# Designing an antibody Fv against a NifU family protein

The target was a NifU family protein from Eubacteriales, possibly a single domain of it: MELKDYLTDVAAPKIRGDGGWLDVLAVDGDAVKVQLQGECSKCSIAKDCMDWVCAEVRRDLRREIRIEFVRRKPFFWDTV

The starting Fv, with each chain numbered sequentially: VH: EVQLQQSGTVLARPGTSVKMSCKASGYTFTNYYLHWVKQRPGQGLEWIGSIFPPNGKTNYKQKFKGKAKLTAVTSASTAYMEVNSLTNEDSAVYYCTRLTRFHPEHYWGQGTLVTVSA VL: DIQMTQTTSSLSASLGDRVTIGCRASQDISSFLNWYQQKPDGAVRLLIYYASRLASGVPSRFSGSGSGTHFSLTISNLEQEDIGTYFCHQFDRSPWTFGSGTKLEIK

Co-folded model of the target and the binder:
């Protein structure tokens, strides 16, 4: 399974079920850039979430990847 | 506040089926997996599987495939689990729970007791 | 499947004590481990998530540590309300699995 497809079809749905959103912005070899929203985008959680994603990829694809993430801070959700 | 309200105690006969419910409130039902957990008397917790309500996608522990069926009705914010071909091994308390990997808030229903006897 | 082992099935302690409950994973699960408390009435709540982070509303006398395969839950200054059974839970990979539980009793 290709890395982008794994992130989109396996990892992101698991994150979505935890109240988070992970969108793949770019994949260049083992370097990955993603956008996070919701629970996975919170300061105290984002790194832990990305470490889990890296562990999933290491286990299932036998690859070490580096994830750079950007947070999309929902305009509305900061106050809720 | 988040609540998971489960249906009441069931006394069932071997070979029949039971369908129990879990009504969610206090959060957006379609944003989270709901998980089901079994606990036999005097024993530990056993994960059965999960459902993602907006698309109905399920994941099951292998031993429960074909034994348990998870469904959800999003308009009623209610998840269901049906356990078929009941035996004494199915006598347990069944919990629905909103578990997440990294969120500090997990919520458990009060449990549904199922007793299977002749 | 990842087996979660809690070798101590029951533990008796006095009010004010410091107790430590261990949990071992059959494979490296990094820090993807939770601790739950089940009260005698059956109610379950999250105590620790991501091996060491305190869940919402949980007293600071609870703490968790460990990574990889060895984990522990520590309860400082034991109180009457801490009676119950404690379960570790791995969420590293499916199927999610729990330890067999450690029942905590007050002398």
């Amino acid at each position: 399974m290709e890395l982008k497809d794994y992130l989109t079809d396996v990892a992101a749905p698991k994150i979505r079920g935890d109240g988070g959103w992970l969108d793949v912005l770019a994949v260049d070899g083992d370097a990955v850039k993603v956008q996070l929203q919701g629970e996975c985008s919170k300061c105290s959680i984002a790194k832990d979430c990305m470490d889990w994603v890296c562990a999933e990829v290491r286990r299932d694809l036998r690859r070490e990847i580096r994830i750079e993430f950007v947070r999309r801070k929902p305009f509305f959700w900061d106050t809720v | 506040e988040v609540q998971l309200q489960q249906s009441g105690t069931v006394l069932a006969r071997p070979g029949t089926s039971v369908k129990m419910s879990c009504k969610a409130s206090g959060y957006t039902f379609t944003n989270y997996y709901l998980h089901w957990v079994k606990q036999r008397p005097g024993q530990g917790l056993e994960w059965i599987g999960s459902i993602f309500p907006p698309n109905g996608k399920t994941n099951y522990k292998q031993k429960f495939k074909g034994k348990a069926k998870l469904t959800a009705v999003t308009s009623a914010s209610t998840a269901y689990m049906e356990v078929n071909s009941l035996t004494n091994e199915d006598s347990a308390v069944y919990y629905c729970t909103r578990l997440t990997r990294f969120h500090p808030e997990h919520y458990w229903g009060q449990g549904t007791l199922v007793t299977v006897s002749a | 499947d990842i087996q979660m082992t809690q070798t101590t099935s029951s533990l008796s302690a006095s009010l004010g004590d410091r107790v430590t409950i261990g949990c071992r994973a059959s494979q490296d699960i990094s820090s993807f481990l939770n601790w739950y408390q089940q009260k005698p009435d059956g109610a379950v709540r999250l105590l620790i998530y991501y091996a060491s982070r305190l869940a919402s509303g949980v007293p600071s006398r609870f703490s968790g540590s460990g990574s990889g395969t060895h984990f522990s839950l520590t309860i400082s200054n034991l109180e009457q309300e801490d009676i119950g059974t404690y379960f570790c839970h791995q969420f590293d990979r499916s199927p999610w699995t729990f330890g067999s539980g450690t029942k905590l009793e007050i002398k």

All structures here were computer models, and every effect on binding was predicted from them rather than measured.

## Trial 1: heavy-chain F102L

The heavy-chain edit F102L reduced predicted binding. In the parent, this CDR-H3 phenylalanine lay against the target's Ile45, Asp48, Cys49 and Trp52, a largely hydrophobic patch where a loop meets a helix. Leucine is also hydrophobic, but it is smaller and lacks a flat ring, so it may have covered the patch less well. That remained an inference, because the variant could not be placed reliably on the target. The edit was dropped.

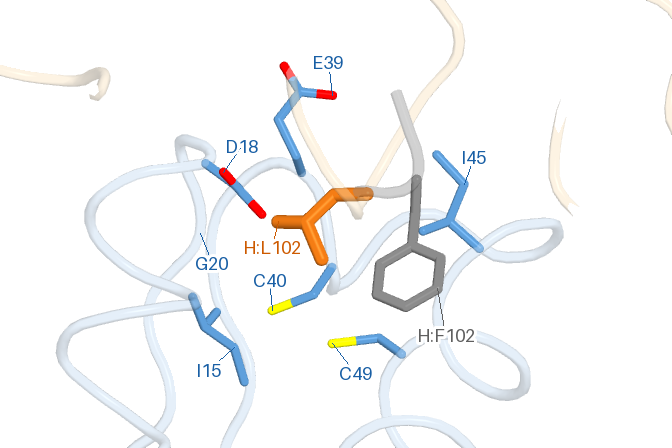
Heavy-chain F102L near Asp18, Glu39, Ile45 and Cys49, with the old side chain in gray, the new one in orange and target residues in blue. Dashes in these pictures mark polar contacts in a single prediction; a bond that most other predictions lack is treated as absent in the text.

## Trial 2: heavy-chain Y33M

With Y33M in CDR-H1, predicted binding was essentially unchanged. Heavy-chain Tyr33 had touched the target's Lys14 and Gly17 and formed a backbone-to-backbone hydrogen bond with Gly17. Methionine gave up Lys14 but kept both interactions with the glycine. A main-chain hydrogen bond needs no particular side chain, and the ring's contact with Lys14 was apparently dispensable. The parent stayed as it was.

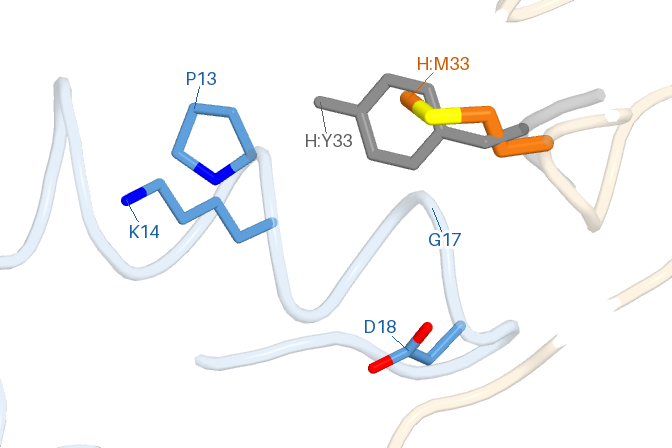
Heavy-chain Y33M beside target residues Lys14, Gly17 and Asp18.

## Trial 3: light-chain R93N

Light-chain R93N left computed binding about where it had been. Arg93, in CDR-L3, sat close to the target's Arg59, putting two positive charges together. Asparagine removed that pairing and rested against Arg59 instead. Relieving a repulsion might be expected to help, but charges at the edge of an interface can be screened by water, so this one may have cost little. The edit was not kept.

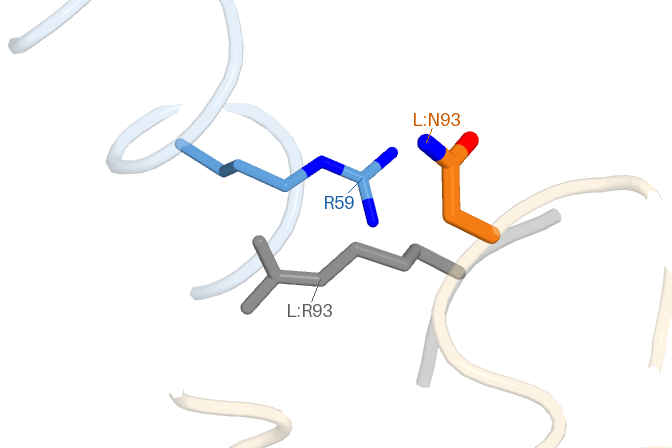
Light-chain R93N next to the target's Arg59.

## Trial 4: heavy-chain T100E

The T100E variant, edited in CDR-H3, underperformed the parent in silico. Heavy-chain Thr100 had been in contact with the target's Asp18. The variant gave no dependable model of the complex, but a likely explanation is that glutamate brought a negative charge up against an acidic side chain. Threonine was retained.

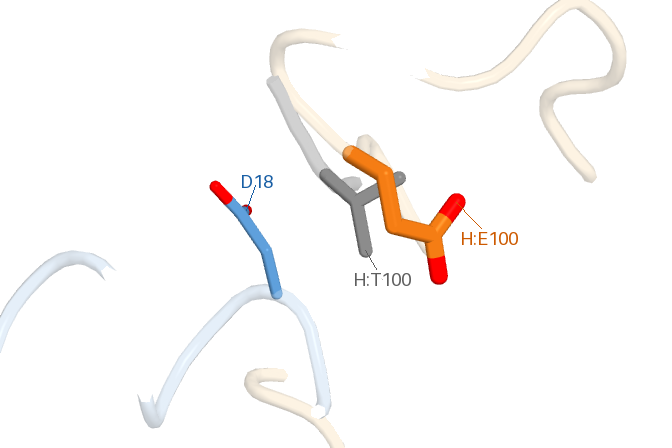
Heavy-chain T100E alongside the target's Asp18.

## Trial 5: heavy-chain L99F and F102G

When L99F and F102G were made together in the heavy chain, the modelled interaction got weaker. Leu99 had only grazed the target's Asp18, whereas Phe102 had covered the patch from Ile45 to Trp52. Glycine leaves no side chain to fill that space and makes a loop more flexible, which would fit the setback in trial 1. However, the variant's position on the target was uncertain, and the added bulk at 99 could also have contributed. Both edits were discarded.

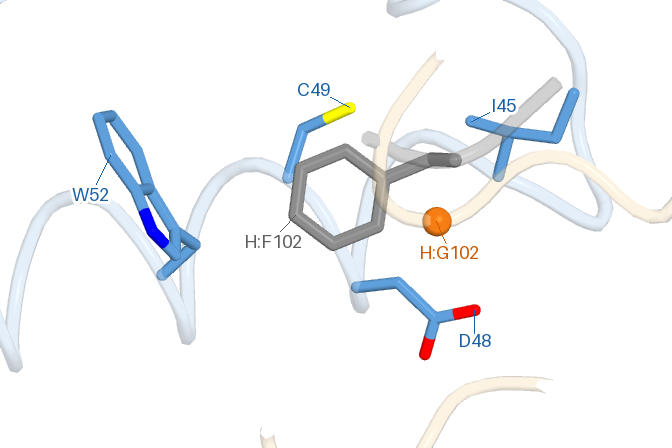
Heavy-chain F102G, one of the paired edits, with target residues Ile45, Asp48, Cys49 and Trp52.

## Trial 6: heavy-chain Y33T

Heavy-chain Y33T improved predicted binding. Threonine kept the contact and the backbone hydrogen bond with the target's Gly17, and let go of Lys14. Elsewhere, light-chain Asp92 lost a backbone hydrogen bond to the target's Arg59.

Methionine had made the same local contacts with no benefit, so the contacts alone did not explain the gain. One possibility is that a short, beta-branched side chain steadied the backbone where it met the target helix. This variant became the parent.

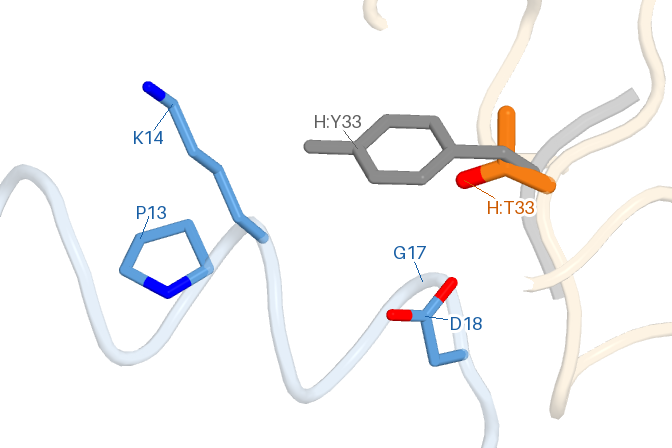
Heavy-chain Y33T beside target residues Lys14, Gly17 and Asp18.

## Trial 7: light-chain F91M and R93Y

Computed binding went down with the CDR-L3 pair F91M and R93Y. In the parent, light-chain Phe91 brushed the target's Trp52, and Arg93 lay against Arg59 despite their like charges. No trustworthy arrangement emerged for the variant. Phe91 may have helped support the loops around it, or tyrosine may have fitted poorly at 93, but the two effects could not be separated. Neither edit was carried forward.

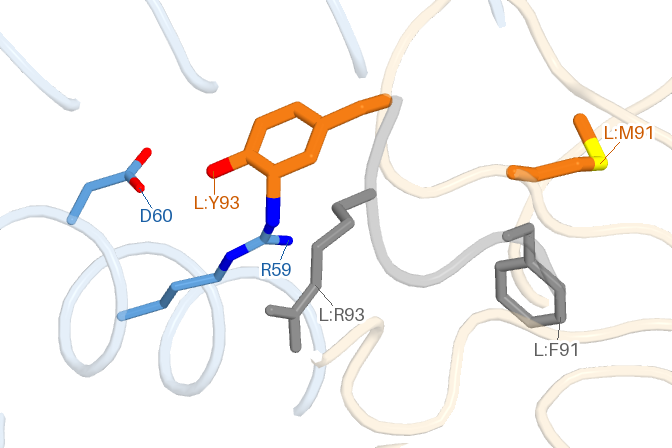
Light-chain R93Y and F91M, shown with the target's Arg59 and Asp60.

## Trial 8: heavy-chain T100K

Heavy-chain T100K made no clear difference to predicted binding. Where threonine had touched the target's Asp18, lysine reached out to form a salt bridge with Glu39. Meanwhile, heavy-chain His103 shifted its side-chain packing from Glu39 to Ile45, and heavy-chain Asn31 lost its backbone hydrogen bond with the target's Gly19.

These losses may have offset the new bridge. Taken with trial 4, the result suggested that this acidic region accepted a positive charge more readily than a negative one. The parent did not change.

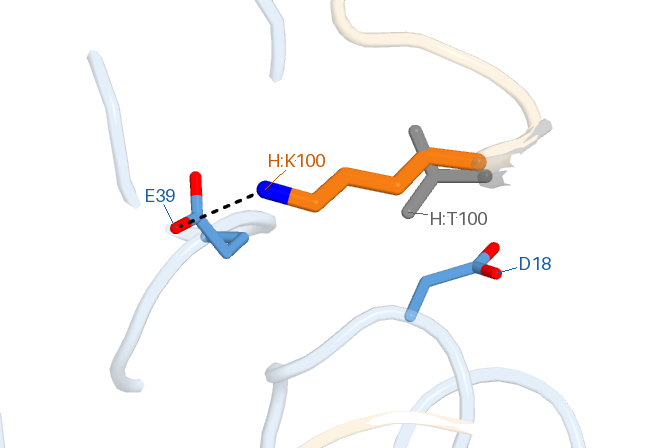
Heavy-chain T100K with the target's Asp18 and Glu39.

## Trial 9: heavy-chain R101Q

The modelled interaction was about as strong after heavy-chain R101Q as before. Arg101, in CDR-H3, had formed a salt bridge with the target's Asp18 and a hydrogen bond to the backbone of Lys14. Glutamine lost both, but preserved the main-chain hydrogen bond to Asp18 and the close fit against Asp18 and Trp52.

Other heavy-chain contacts shifted too. Phe102 traded Asp48 for Ile15 and Asp18, and His103 gained Ile45, while hydrogen bonds from His103 to Glu39 and from Asn31 to Arg16 disappeared. The charge at 101 seemed replaceable, perhaps because the backbone bond and packing survived. Arginine stayed in the parent.

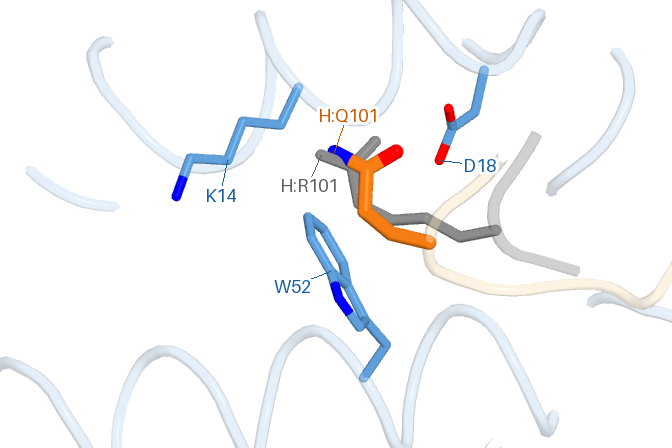
Heavy-chain R101Q among target residues Lys14, Asp18 and Trp52.

## Trial 10: light-chain R93K

Light-chain R93K performed on a par with the parent in silico. Like arginine, lysine lay against the target's Arg59 and kept a positive charge near it. Heavy-chain Arg101 picked up a contact with the target's Lys14, while light-chain Asp92 came close to the similarly charged Glu56. As in trial 3, position 93 appeared indifferent to the choice of polar residue, and the edit was set aside.

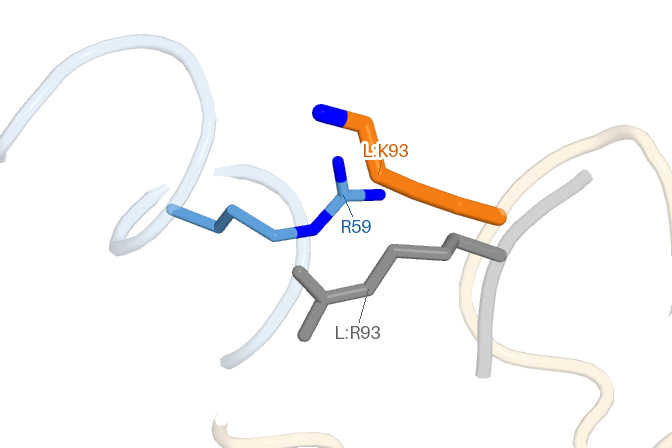
Light-chain R93K next to the target's Arg59.

## Trial 11: heavy-chain F102E and light-chain Y50D

Combining heavy-chain F102E with light-chain Y50D sharply reduced predicted binding. Both aromatic residues had touched the target's Asp48, and Phe102 had also covered Ile45, Cys49 and Trp52. The edits replaced two rings with carboxylates facing a helix that carries Asp48 and Asp51.

Charge repulsion and lost hydrophobic contact were both plausible causes, though the model could not settle on a bound arrangement and neither edit was tried alone. The pair was rejected.

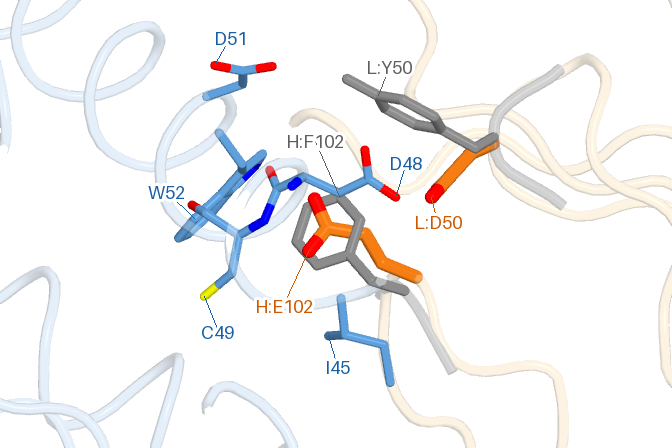
Heavy-chain F102E and light-chain Y50D laid onto the parent's pose, near target residues Ile45, Asp48, Cys49, Asp51 and Trp52.

## Trial 12: light-chain R53K

For light-chain R53K, in CDR-L2, computed binding held steady. Lysine reproduced the salt bridge that arginine had made with the target's Asp48, suggesting that either basic residue could serve. Farther away, heavy-chain Arg101 lost its hydrogen bond to the target's Lys14 backbone, and light-chain Asp92 approached Glu56. The parent kept its arginine.

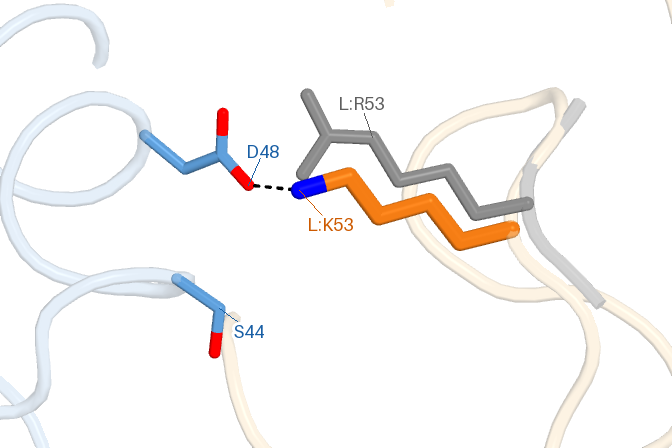
Light-chain R53K with the target's Ser44 and Asp48.

## Trial 13: light-chain Y50V

The light-chain Y50V variant outperformed the parent in silico. Valine, in CDR-L2, still touched the target's Asp48, as tyrosine had. Around it, light-chain Phe32 exchanged a contact with the target's Ala55 for one with Asp51, and light-chain Asp92 gained a backbone hydrogen bond to Trp52. Heavy-chain Asn31 lost its backbone bond with Gly19.

A smaller, uncharged side chain may have let the light chain settle more comfortably against this helix. Y50V joined heavy-chain Y33T in the new parent.

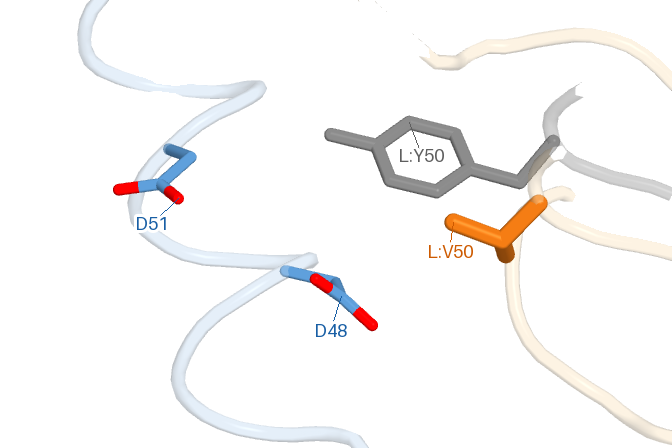
Light-chain Y50V near the target's Asp48 and Asp51.

## Trial 14: heavy-chain L99M and T100K

Computed binding went up when the heavy chain received both L99M and T100K. Met99 made only marginal contact with the target's Asp18, just as leucine had. Lys100 lay against Asp18 as threonine had, without the Glu39 salt bridge seen in trial 8, and light-chain Val50 lost contact with Asp48.

These contacts offered no clear reason for the gain. Lysine suits acidic surroundings, and flexible methionine might have eased the loop's fit. Yet T100K alone had been neutral in an earlier parent and L99M was never tried alone, so the credit belonged to the pair. Both were carried forward.

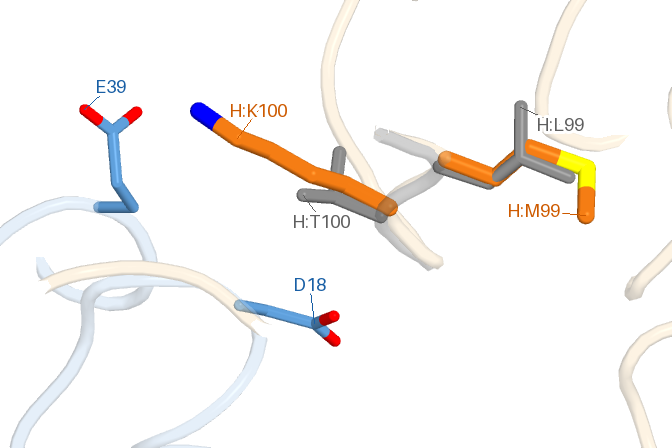
Heavy-chain T100K and L99M with the target's Asp18 and Glu39.

## Trial 15: heavy-chain H103N and light-chain R53S

Heavy-chain H103N together with light-chain R53S weakened the modelled interaction. Asparagine preserved His103's hydrogen bond to the target's Glu39 but not the ring's packing against it. Serine made no lasting contact with the target, whereas Arg53 had bridged to Asp48 and hydrogen-bonded to the Ser44 backbone. Heavy-chain Phe102 also lost Ile45, although light-chain Val50 regained Asp48.

Losing the salt bridge was a plausible cause, since the lysine that kept it had been tolerated, but the histidine edit could have mattered as well. The parent was retained.

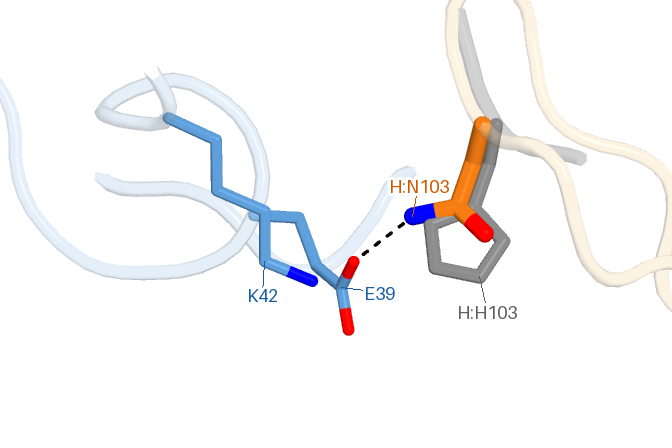
Heavy-chain H103N, one of the paired edits, near the target's Glu39 and Lys42.

## The resulting design

The best design came from trial 14 and carried heavy-chain Y33T, L99M and T100K plus light-chain Y50V. Its predicted binding was far better than that of the starting Fv, with moderate confidence in the modelled interface.

Its sequence: VH: EVQLQQSGTVLARPGTSVKMSCKASGYTFTNYTLHWVKQRPGQGLEWIGSIFPPNGKTNYKQKFKGKAKLTAVTSASTAYMEVNSLTNEDSAVYYCTRMKRFHPEHYWGQGTLVTVSA VL: DIQMTQTTSSLSASLGDRVTIGCRASQDISSFLNWYQQKPDGAVRLLIYVASRLASGVPSRFSGSGSGTHFSLTISNLEQEDIGTYFCHQFDRSPWTFGSGTKLEIK

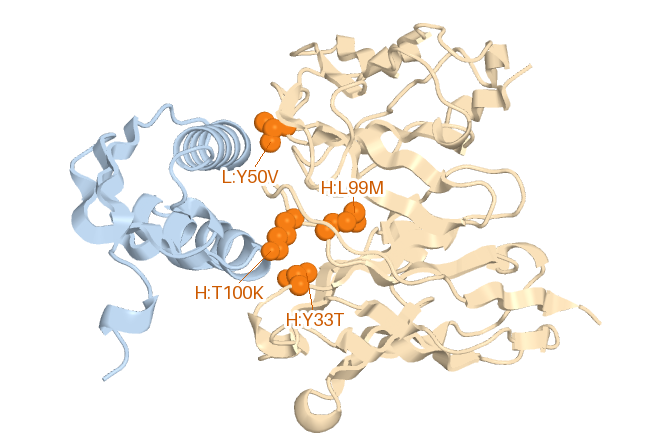
The whole final complex, with the target in pale blue, the binder in pale orange and side chains that differ from the start as orange spheres.

## What this target wants from a binder

The predictions favored a CDR-H3 anchored by heavy-chain Phe102 over the target's Ile45, Asp48, Cys49 and Trp52. Every variant that replaced this ring fared worse, though only leucine was tried alone. Beside it, heavy-chain position 101 accepted arginine or glutamine, both long polar residues that lay against Asp18 and Trp52 and kept a backbone bond to Asp18. Heavy-chain His103 engaged Glu39, and Met99 with Lys100 was favored as a pair.

Around that core, the models preferred small, beta-branched residues to tyrosine in two places: threonine at heavy-chain 33, by the target's Gly17, and valine at light-chain 50, near Asp48. Heavy-chain Tyr32 and Phe52 covered the stretch from Arg16 to Gly19, while light-chain Phe32 met Trp52 and Asp92 bridged to Arg59, although none of these was edited. Arginine or lysine suited light-chain 53, opposite Asp48, and light-chain 93 tolerated arginine, lysine or asparagine.

The predictions argued against adding acidic residues facing Asp18 or Asp48 and against giving up the ring at heavy-chain 102. Less firmly, because the edits came in pairs, they also discouraged removing light-chain Phe91, heavy-chain His103 or the positive charge at light-chain 53.